Substitutions in a minibinder against a bacterial antibiotic biosynthesis monooxygenase

The surface that the binder covers on this bacterial antibiotic biosynthesis monooxygenase comprises an exposed β-strand edge and an adjoining, largely hydrophobic patch formed by strand and helix residues.

Target sequence: MSDKIEITAFIQSVPGKAAELKQAIIELIKVTVEEPGCEVFKIFQCADDPERFVLWEVFSDAEAMKWHMEQEYTKEYFNLGLAQSTTATRHVELVV

Starting binder, 93 residues: QTFSFYMPSRDENLSLEEVVEIIEQMIKDFKEEVSEEDQEVMGLILMGNIGGIRKNHLTKEEKKIAKEKIKEFFKKYMKNSEFFVESFEKITQ

Modelled complex:
């Protein structure tokens, strides 16, 4: 039984703020990957639309994700208000 | 489970009442659209987005009032309201 929290988020920047959102997410990644409970935290910028991003994140359990959400750097990211919309999907890894 | 979080434009001069009304509707939609099993995990993302509603046009006092009203909405709409209220407080602290 896996307790992992696996999420892929499709993020649309506020119009004209793509460069700022990219920088903010890059800084968030640098600190988030150091968290003991963070297994994956990767971002991709859409090749045909610089204002669209894909974030793939995996936390070891719900408490690890909650801890991540409580960190000052995570709060700062959300407070920047650079994302206009986010569509998040919780998924599970298909095991081999 | 999928859920979409939409934020008002930062260029809009929304009143405190308008901000609170948008957030209340978002919480109601979340409760209705997200299964109970996923509500706590997906709720963390919801709370981060709500806490990040950036309104330079809202005063410090108005943001405080909004925060309290949002906690009331969690109590009103969510089954595990204690989790949402406690988590929202910490996430938006």
């Amino acid at each position: 039984m896996s307790d992992k929290i696996e999420i892929t988020a499709f993020i649309q920047s506020v119009p004209g703020k793509a460069a700022e959102l990219k920088q903010a997410i890059i800084e968030l990644i640098k600190v988030t990957v150091e968290e003991p409970g963070c297994e994956v935290f990767k971002i991709f910028q859409c090749a045909d639309d610089p204002e669209r991003f894909v974030l793939w994140e995996v936390f070891s359990d719900a408490e690890a994700m909650k801890w991540h959400m409580e960190q000052e750097y995570t709060k700062e990211y959300f407070n920047l208000g650079l994302a206009q919309s986010t569509t998040a999907t919780r998924h599970v890894e298909l095991v081999v | 489970q999928t859920f979409s979080f939409y934020m008002p434009s930062r260029d809009e001069n929304l009143s405190l009442e308008e901000v609170v009304e948008i957030i209340e509707q978002m919480i109601k939609d979340f409760k209705e659209e997200v299964s109970e099993e996923d509500q706590e995990v997906m709720g963390l993302i919801l709370m981060g987005n709500i806490g990040g509603i950036r309104k330079n046009h809202l005063t410090k006092e108005e943001k405080k009032i909004a925060k309290e009203k949002i906690k009331e909405f969690f109590k009103k709409y969510m089954k595990n309201s204690e989790f949402f209220v406690e988590s929202f407080e910490k996430i938006t602290q």

The binder's first strand and its flanking residues pair, backbone to backbone, with target Gln84, Thr86, Ala88 and Arg90. Its second helix lies across target Ile5, Ile7, Met65 and Phe78, and its fourth helix reaches target Met69, Glu70 and Lys75. All structures and changes in binding are computed, not measured. Each design is made from the current lead, initially the starting binder, and compared with it.

The first design combines Arg10→Lys, in a loop where arginine rests against target Gly81, with Asn49→Gln, in the second helix beside target Phe78. The pair likely makes a better binder than the starting design, according to the prediction, and is carried forward. Lys10 only grazes target Leu80, Gln49 stays against Phe78, and binder Lys55 gains a salt bridge to target Glu76. That charge pair may help, but neither substitution can be credited separately.

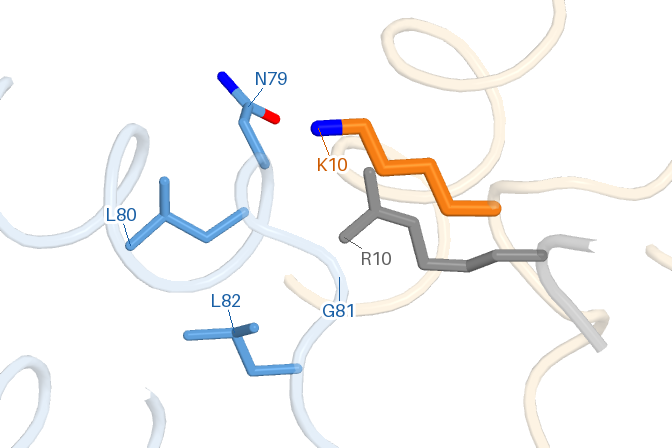
Arg10→Lys near target Asn79, Leu80, Gly81 and Leu82, with the old side chain gray, the new one orange and target residues blue. Here and below, any dashes link polar atoms that lie close in one sampled model; the discussion ignores those that don't recur across predictions.

Leu44→Tyr replaces a second-helix leucine lying against target Met65 and Lys66. This design is predicted to underperform the current lead. Tyrosine keeps both neighbors and reaches target Met69, but binder Ile91 loses Met69 and binder Tyr6 loses target Ser85. The ring may therefore displace existing packing more than it adds to it.

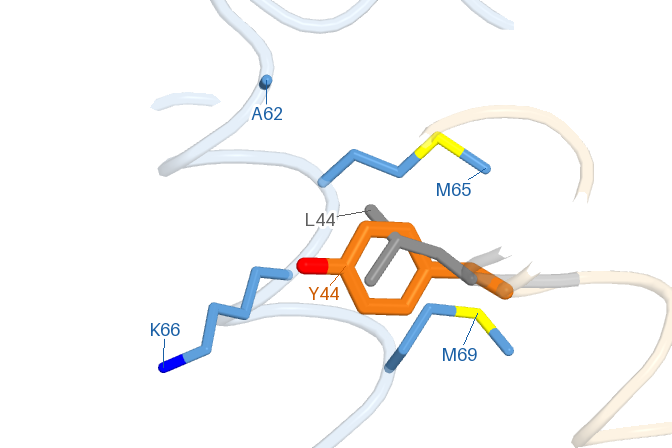
Leu44→Tyr beside target Ala62, Met65, Lys66 and Met69.

Val41→Leu lengthens a second-helix side chain seated against target Ile5 and Arg90. The modelled hold is looser than that of the current lead. Leucine additionally touches target Met65, while farther along the helix, Lys55 loses its salt bridge and Asn56 its hydrogen bond to the backbone of target Asn79. The extra bulk plausibly shifts the helix.

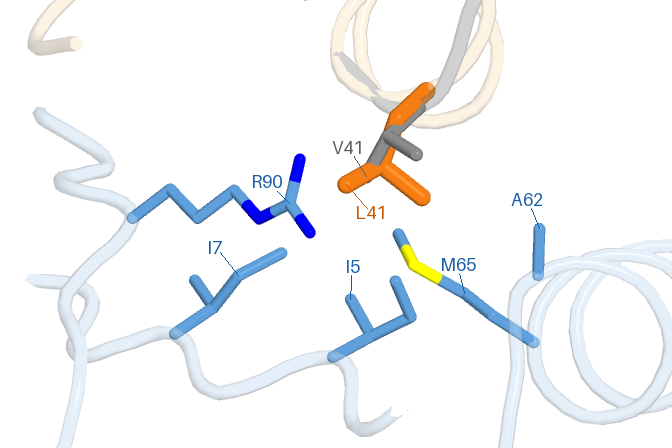
Val41→Leu among target Ile5, Ile7, Ala62, Met65 and Arg90.

Tyr6→Thr, at a strand position touching target Ser85, comes together with Val41→Lys, at the contact with target Ile5 and Arg90. The prediction is a far poorer binder than the current lead. Both new residues keep those neighbors, but Lys41 puts a positive charge close to Arg90, and binder Gln49 and Lys55 lose their target contacts, despite some added packing by binder Met42 and Ile45. Charge repulsion is a likely cause, although a contribution from Thr6 cannot be excluded.

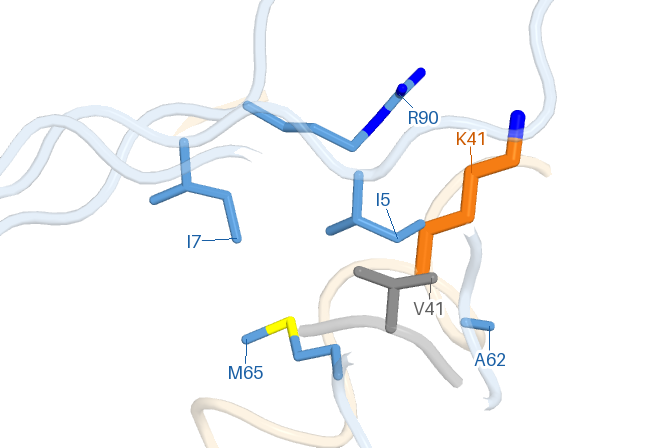
Val41→Lys among target Ile5, Ile7, Ala62, Met65 and Arg90.

Val41→Trp places a large aromatic group where valine meets target Ile5 and Arg90. The resulting binder is expected to bind less well than the current lead. Tryptophan extends to target Ile7, but binder Ile45 loses that residue, and the salt bridges from binder Asp38 to target Arg90 and from binder Lys55 to target Glu76 disappear. The indole appears to crowd its neighbors.

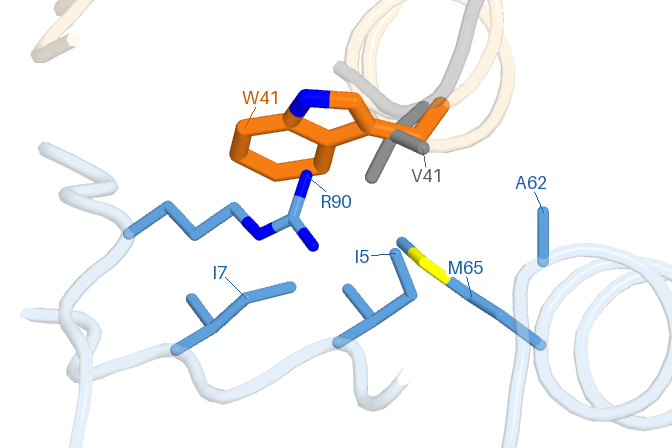
Val41→Trp with target Ile5, Ile7, Ala62, Met65 and Arg90.

The next design pairs Leu44→Phe with Asn56→Ser. Leucine contacts target Met65 and Lys66, while asparagine lies against target Asn79 and hydrogen-bonds to its backbone. Together the substitutions loosen the computed hold relative to the current lead. Phe44 adds contact with target Ala62, but Ser56 has no stable partner and the Lys55 salt bridge is lost. Serine may be too short to reach Asn79, though the two effects are not separated here.

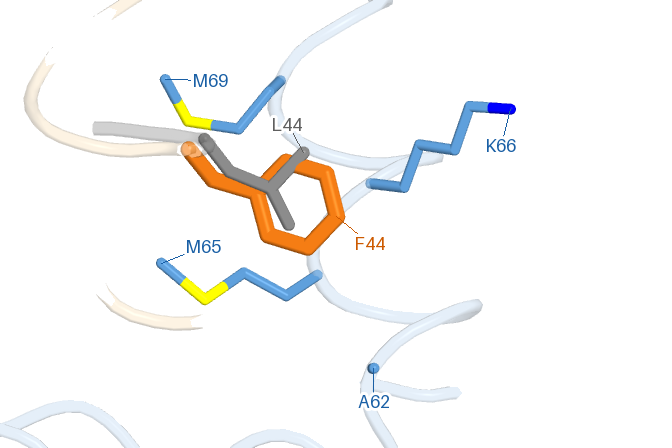
Leu44→Phe beside target Ala62, Met65, Lys66 and Met69.

Ile45→Ser changes a second-helix residue that nestles against target Ile7 and Met65. This is predicted to be a poorer binder than the current lead. Serine only brushes target Met65 and Met69, and binder Lys55 and Asn56 lose their polar links, although binder Lys10 engages target Leu80 and Gly81. A small hydroxyl side chain probably leaves the hydrophobic patch underfilled.

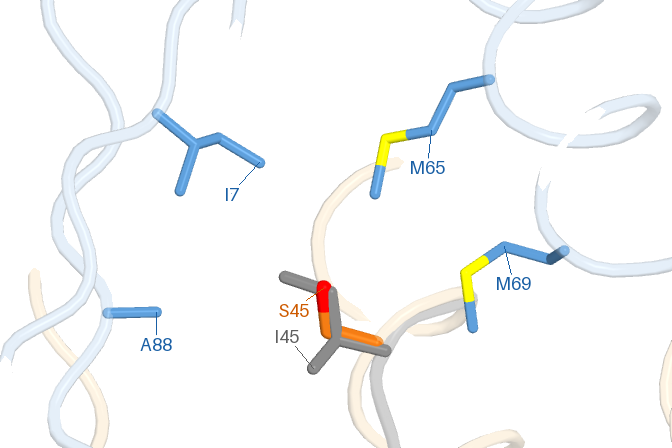
Ile45→Ser near target Ile7, Met65, Met69 and Ala88.

Gln1→Ser alters the binder's first residue, whose backbone hydrogen-bonds to that of target Arg90. The design is predicted to outperform the current lead and takes its place. The backbone bond persists, and binder Ser4 loses its packing against target Thr87. These contacts do not explain the gain.

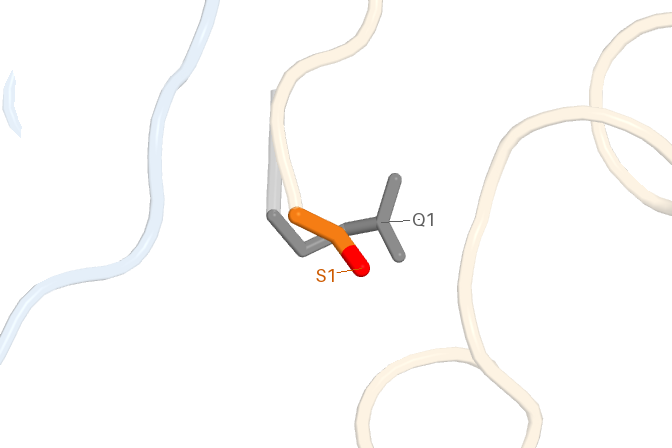
Gln1→Ser, with no target residue close enough to be drawn.

Val41→Tyr introduces a phenol ring at the valine's contact with target Ile5 and Arg90. It leaves the modelled grip far weaker than that of the current lead. Tyrosine also reaches target Ala62, and binder Glu37 gains a salt bridge to Arg90, but binder Tyr6 parts from target Ser85. As with the other replacements here, a larger side chain seems to disturb how the binder sits.

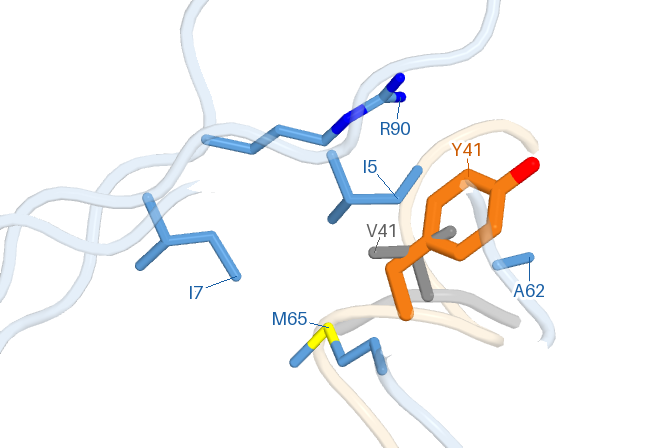
Val41→Tyr among target Ile5, Ile7, Ala62, Met65 and Arg90.

Phe5→Asn changes a strand residue that both leans on target Thr86 and pairs with its backbone. The prediction puts this design on par with the current lead, which is retained. Asparagine keeps the backbone bond without the packing, while binder Phe3, Ser4 and Met42 gain contact with the target strand and binder Val41 loses target Arg90. Backbone pairing probably matters more here than the ring.

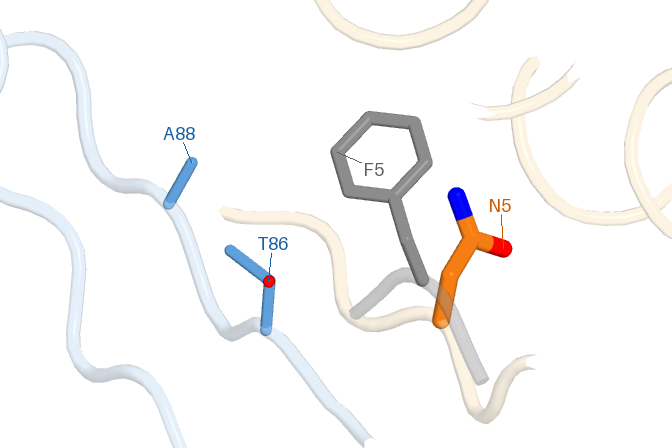
Phe5→Asn beside target Thr86 and Ala88.

Lys90→Asn replaces a fourth-helix lysine that touches target Glu70, bonds through its backbone to target Lys75 and sits near the like charge of target Lys66. The design matches the current lead in predicted binding and is not carried forward. Asparagine preserves the Glu70 and Lys75 contacts and removes the charge opposition, suggesting that this repulsion costs little.

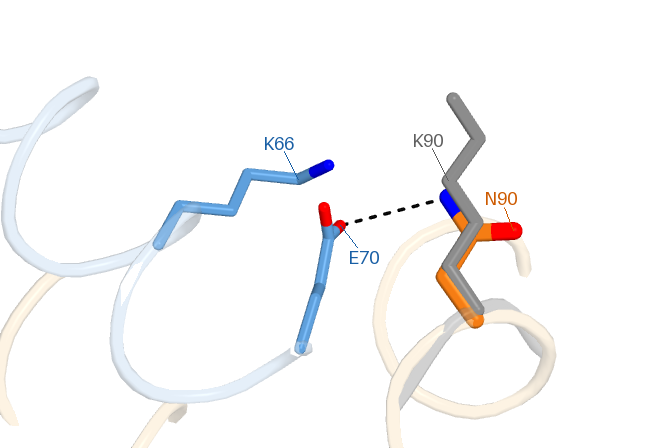
Lys90→Asn near target Lys66 and Glu70.

Arg54→Gln neutralizes a second-helix residue that touches target Gly81 in the starting binder but has no lasting target contact in the current lead. The computed hold tightens, and this design becomes the current lead. Glutamine likewise has no steady partner, but binder Val41 now reaches target Met65 and binder Phe83 meets target Lys66. The benefit may be indirect, through a small adjustment in how the helices sit.

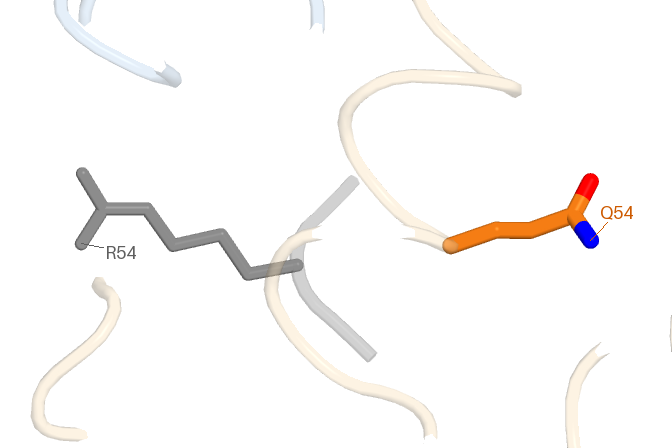
Arg54→Gln, with the old binder laid onto the new pose and no target residue close enough to be drawn.

Leu44→Tyr is now made in this background, where leucine still contacts target Met65 and Lys66. The prediction is again a poorer binder than the current lead. Tyrosine exchanges Met65 for target Met69, while binder Ile45 loses target Ile7 and binder Phe83 loses Lys66. In both backgrounds, tyrosine seems to disrupt neighboring packing.

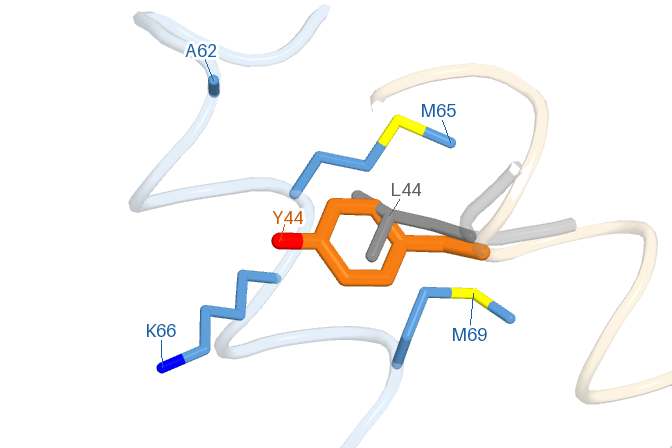
Leu44→Tyr with target Ala62, Met65, Lys66 and Met69.

Ser1→Ala, at the backbone pairing with target Arg90, is combined with Leu44→Phe, at the contact with target Met65 and Lys66. This binder is expected to perform about as well as the current lead, and neither substitution is kept. Both positions retain their contacts, and target Lys66 gains a salt bridge with binder Glu86 while parting from binder Phe83 and Lys90. Phenylalanine appears tolerable in this combination, although Ala1 could mask a cost.

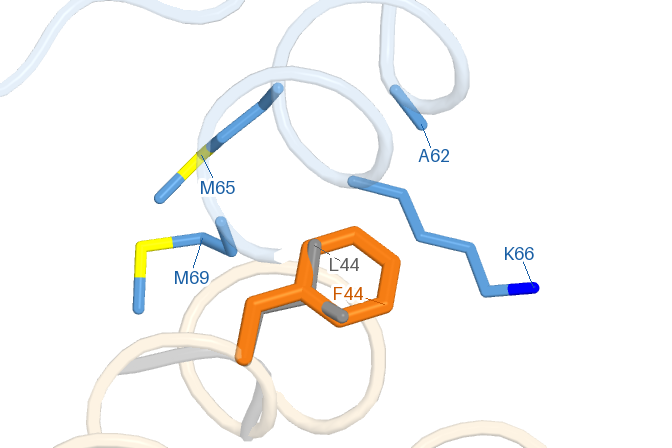
Leu44→Phe with target Ala62, Met65, Lys66 and Met69.

Ser87→Gln enlarges a fourth-helix residue that makes only glancing contact with target Lys66. The predicted hold is far looser than that of the current lead. The variant cannot be placed reliably on the target, so its contacts are unknown. Lack of room for glutamine is one possible explanation.

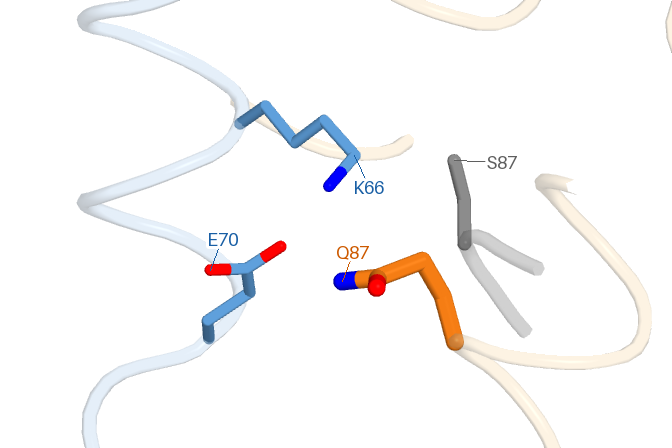
Ser87→Gln near target Lys66 and Glu70, with the variant laid onto the earlier design's pose.

Tyr6→Asn removes a ring that rests on target Ser85. Predicted binding is level with that of the current lead, which stays unchanged. Asparagine only skims target Gln84 and Ser85, while binder Ser4 regains packing with target Thr87 and binder Gln49 hydrogen-bonds to target Thr86. The ring may be dispensable, or these gains may offset its loss.

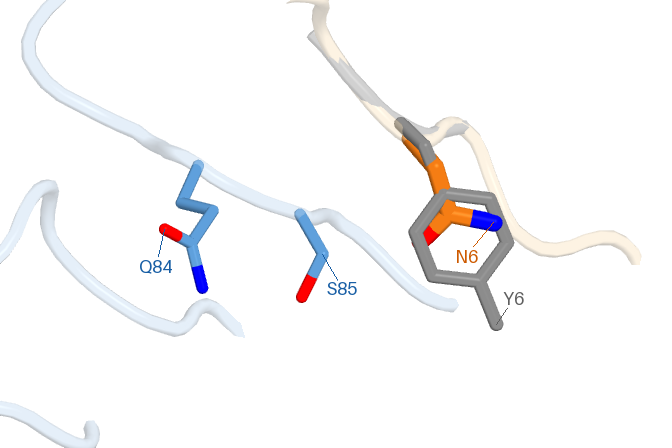
Tyr6→Asn beside target Gln84 and Ser85.

The best design overall carries Gln1→Ser, Arg10→Lys, Asn49→Gln and Arg54→Gln. It is predicted to bind far better than the starting binder, and its interface is modelled with confidence.

Final binder: STFSFYMPSKDENLSLEEVVEIIEQMIKDFKEEVSEEDQEVMGLILMGQIGGIQKNHLTKEEKKIAKEKIKEFFKKYMKNSEFFVESFEKITQ

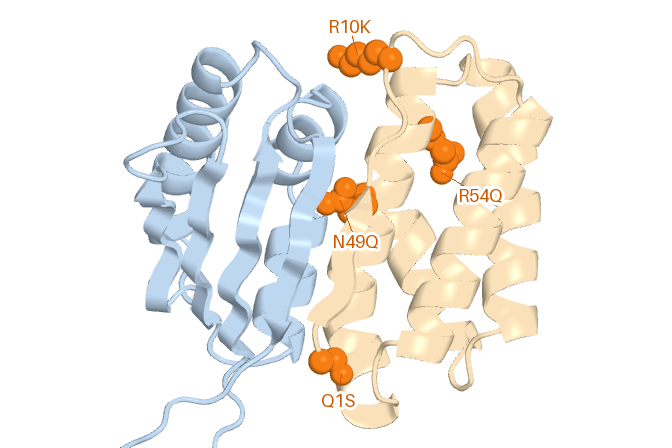
The final complex, with the target pale blue, the binder pale orange and side chains that differ from the start as orange spheres.

The predictions favor a binder that pairs residues 1 to 7 with the target's strand edge from Gln84 to Arg90. This pairing relies largely on the backbone: asparagine is tolerated at either position 5 or 6, and serine is preferred to glutamine at position 1. The hydrophobic patch is more selective and favors closely fitting aliphatic side chains on the second helix, namely a compact Val41 against target Ile5, Met65 and Arg90, Leu44 against Met65 and Lys66, and Ile45 against Ile7 and Met65. Around this core, the best design keeps polar links from binder Asp38 to target Arg90 and from binder Asn56 to target Asn79. Lys10 and Gln49 are favored as a pair, as is glutamine over arginine at binder position 54.

The predictions argue against added bulk or positive charge at binder position 41, tyrosine at 44, a small polar residue at 45 and glutamine in place of the small Ser87. On this surface, a larger side chain that reaches more of the target often does so at the expense of contacts made by its neighbors.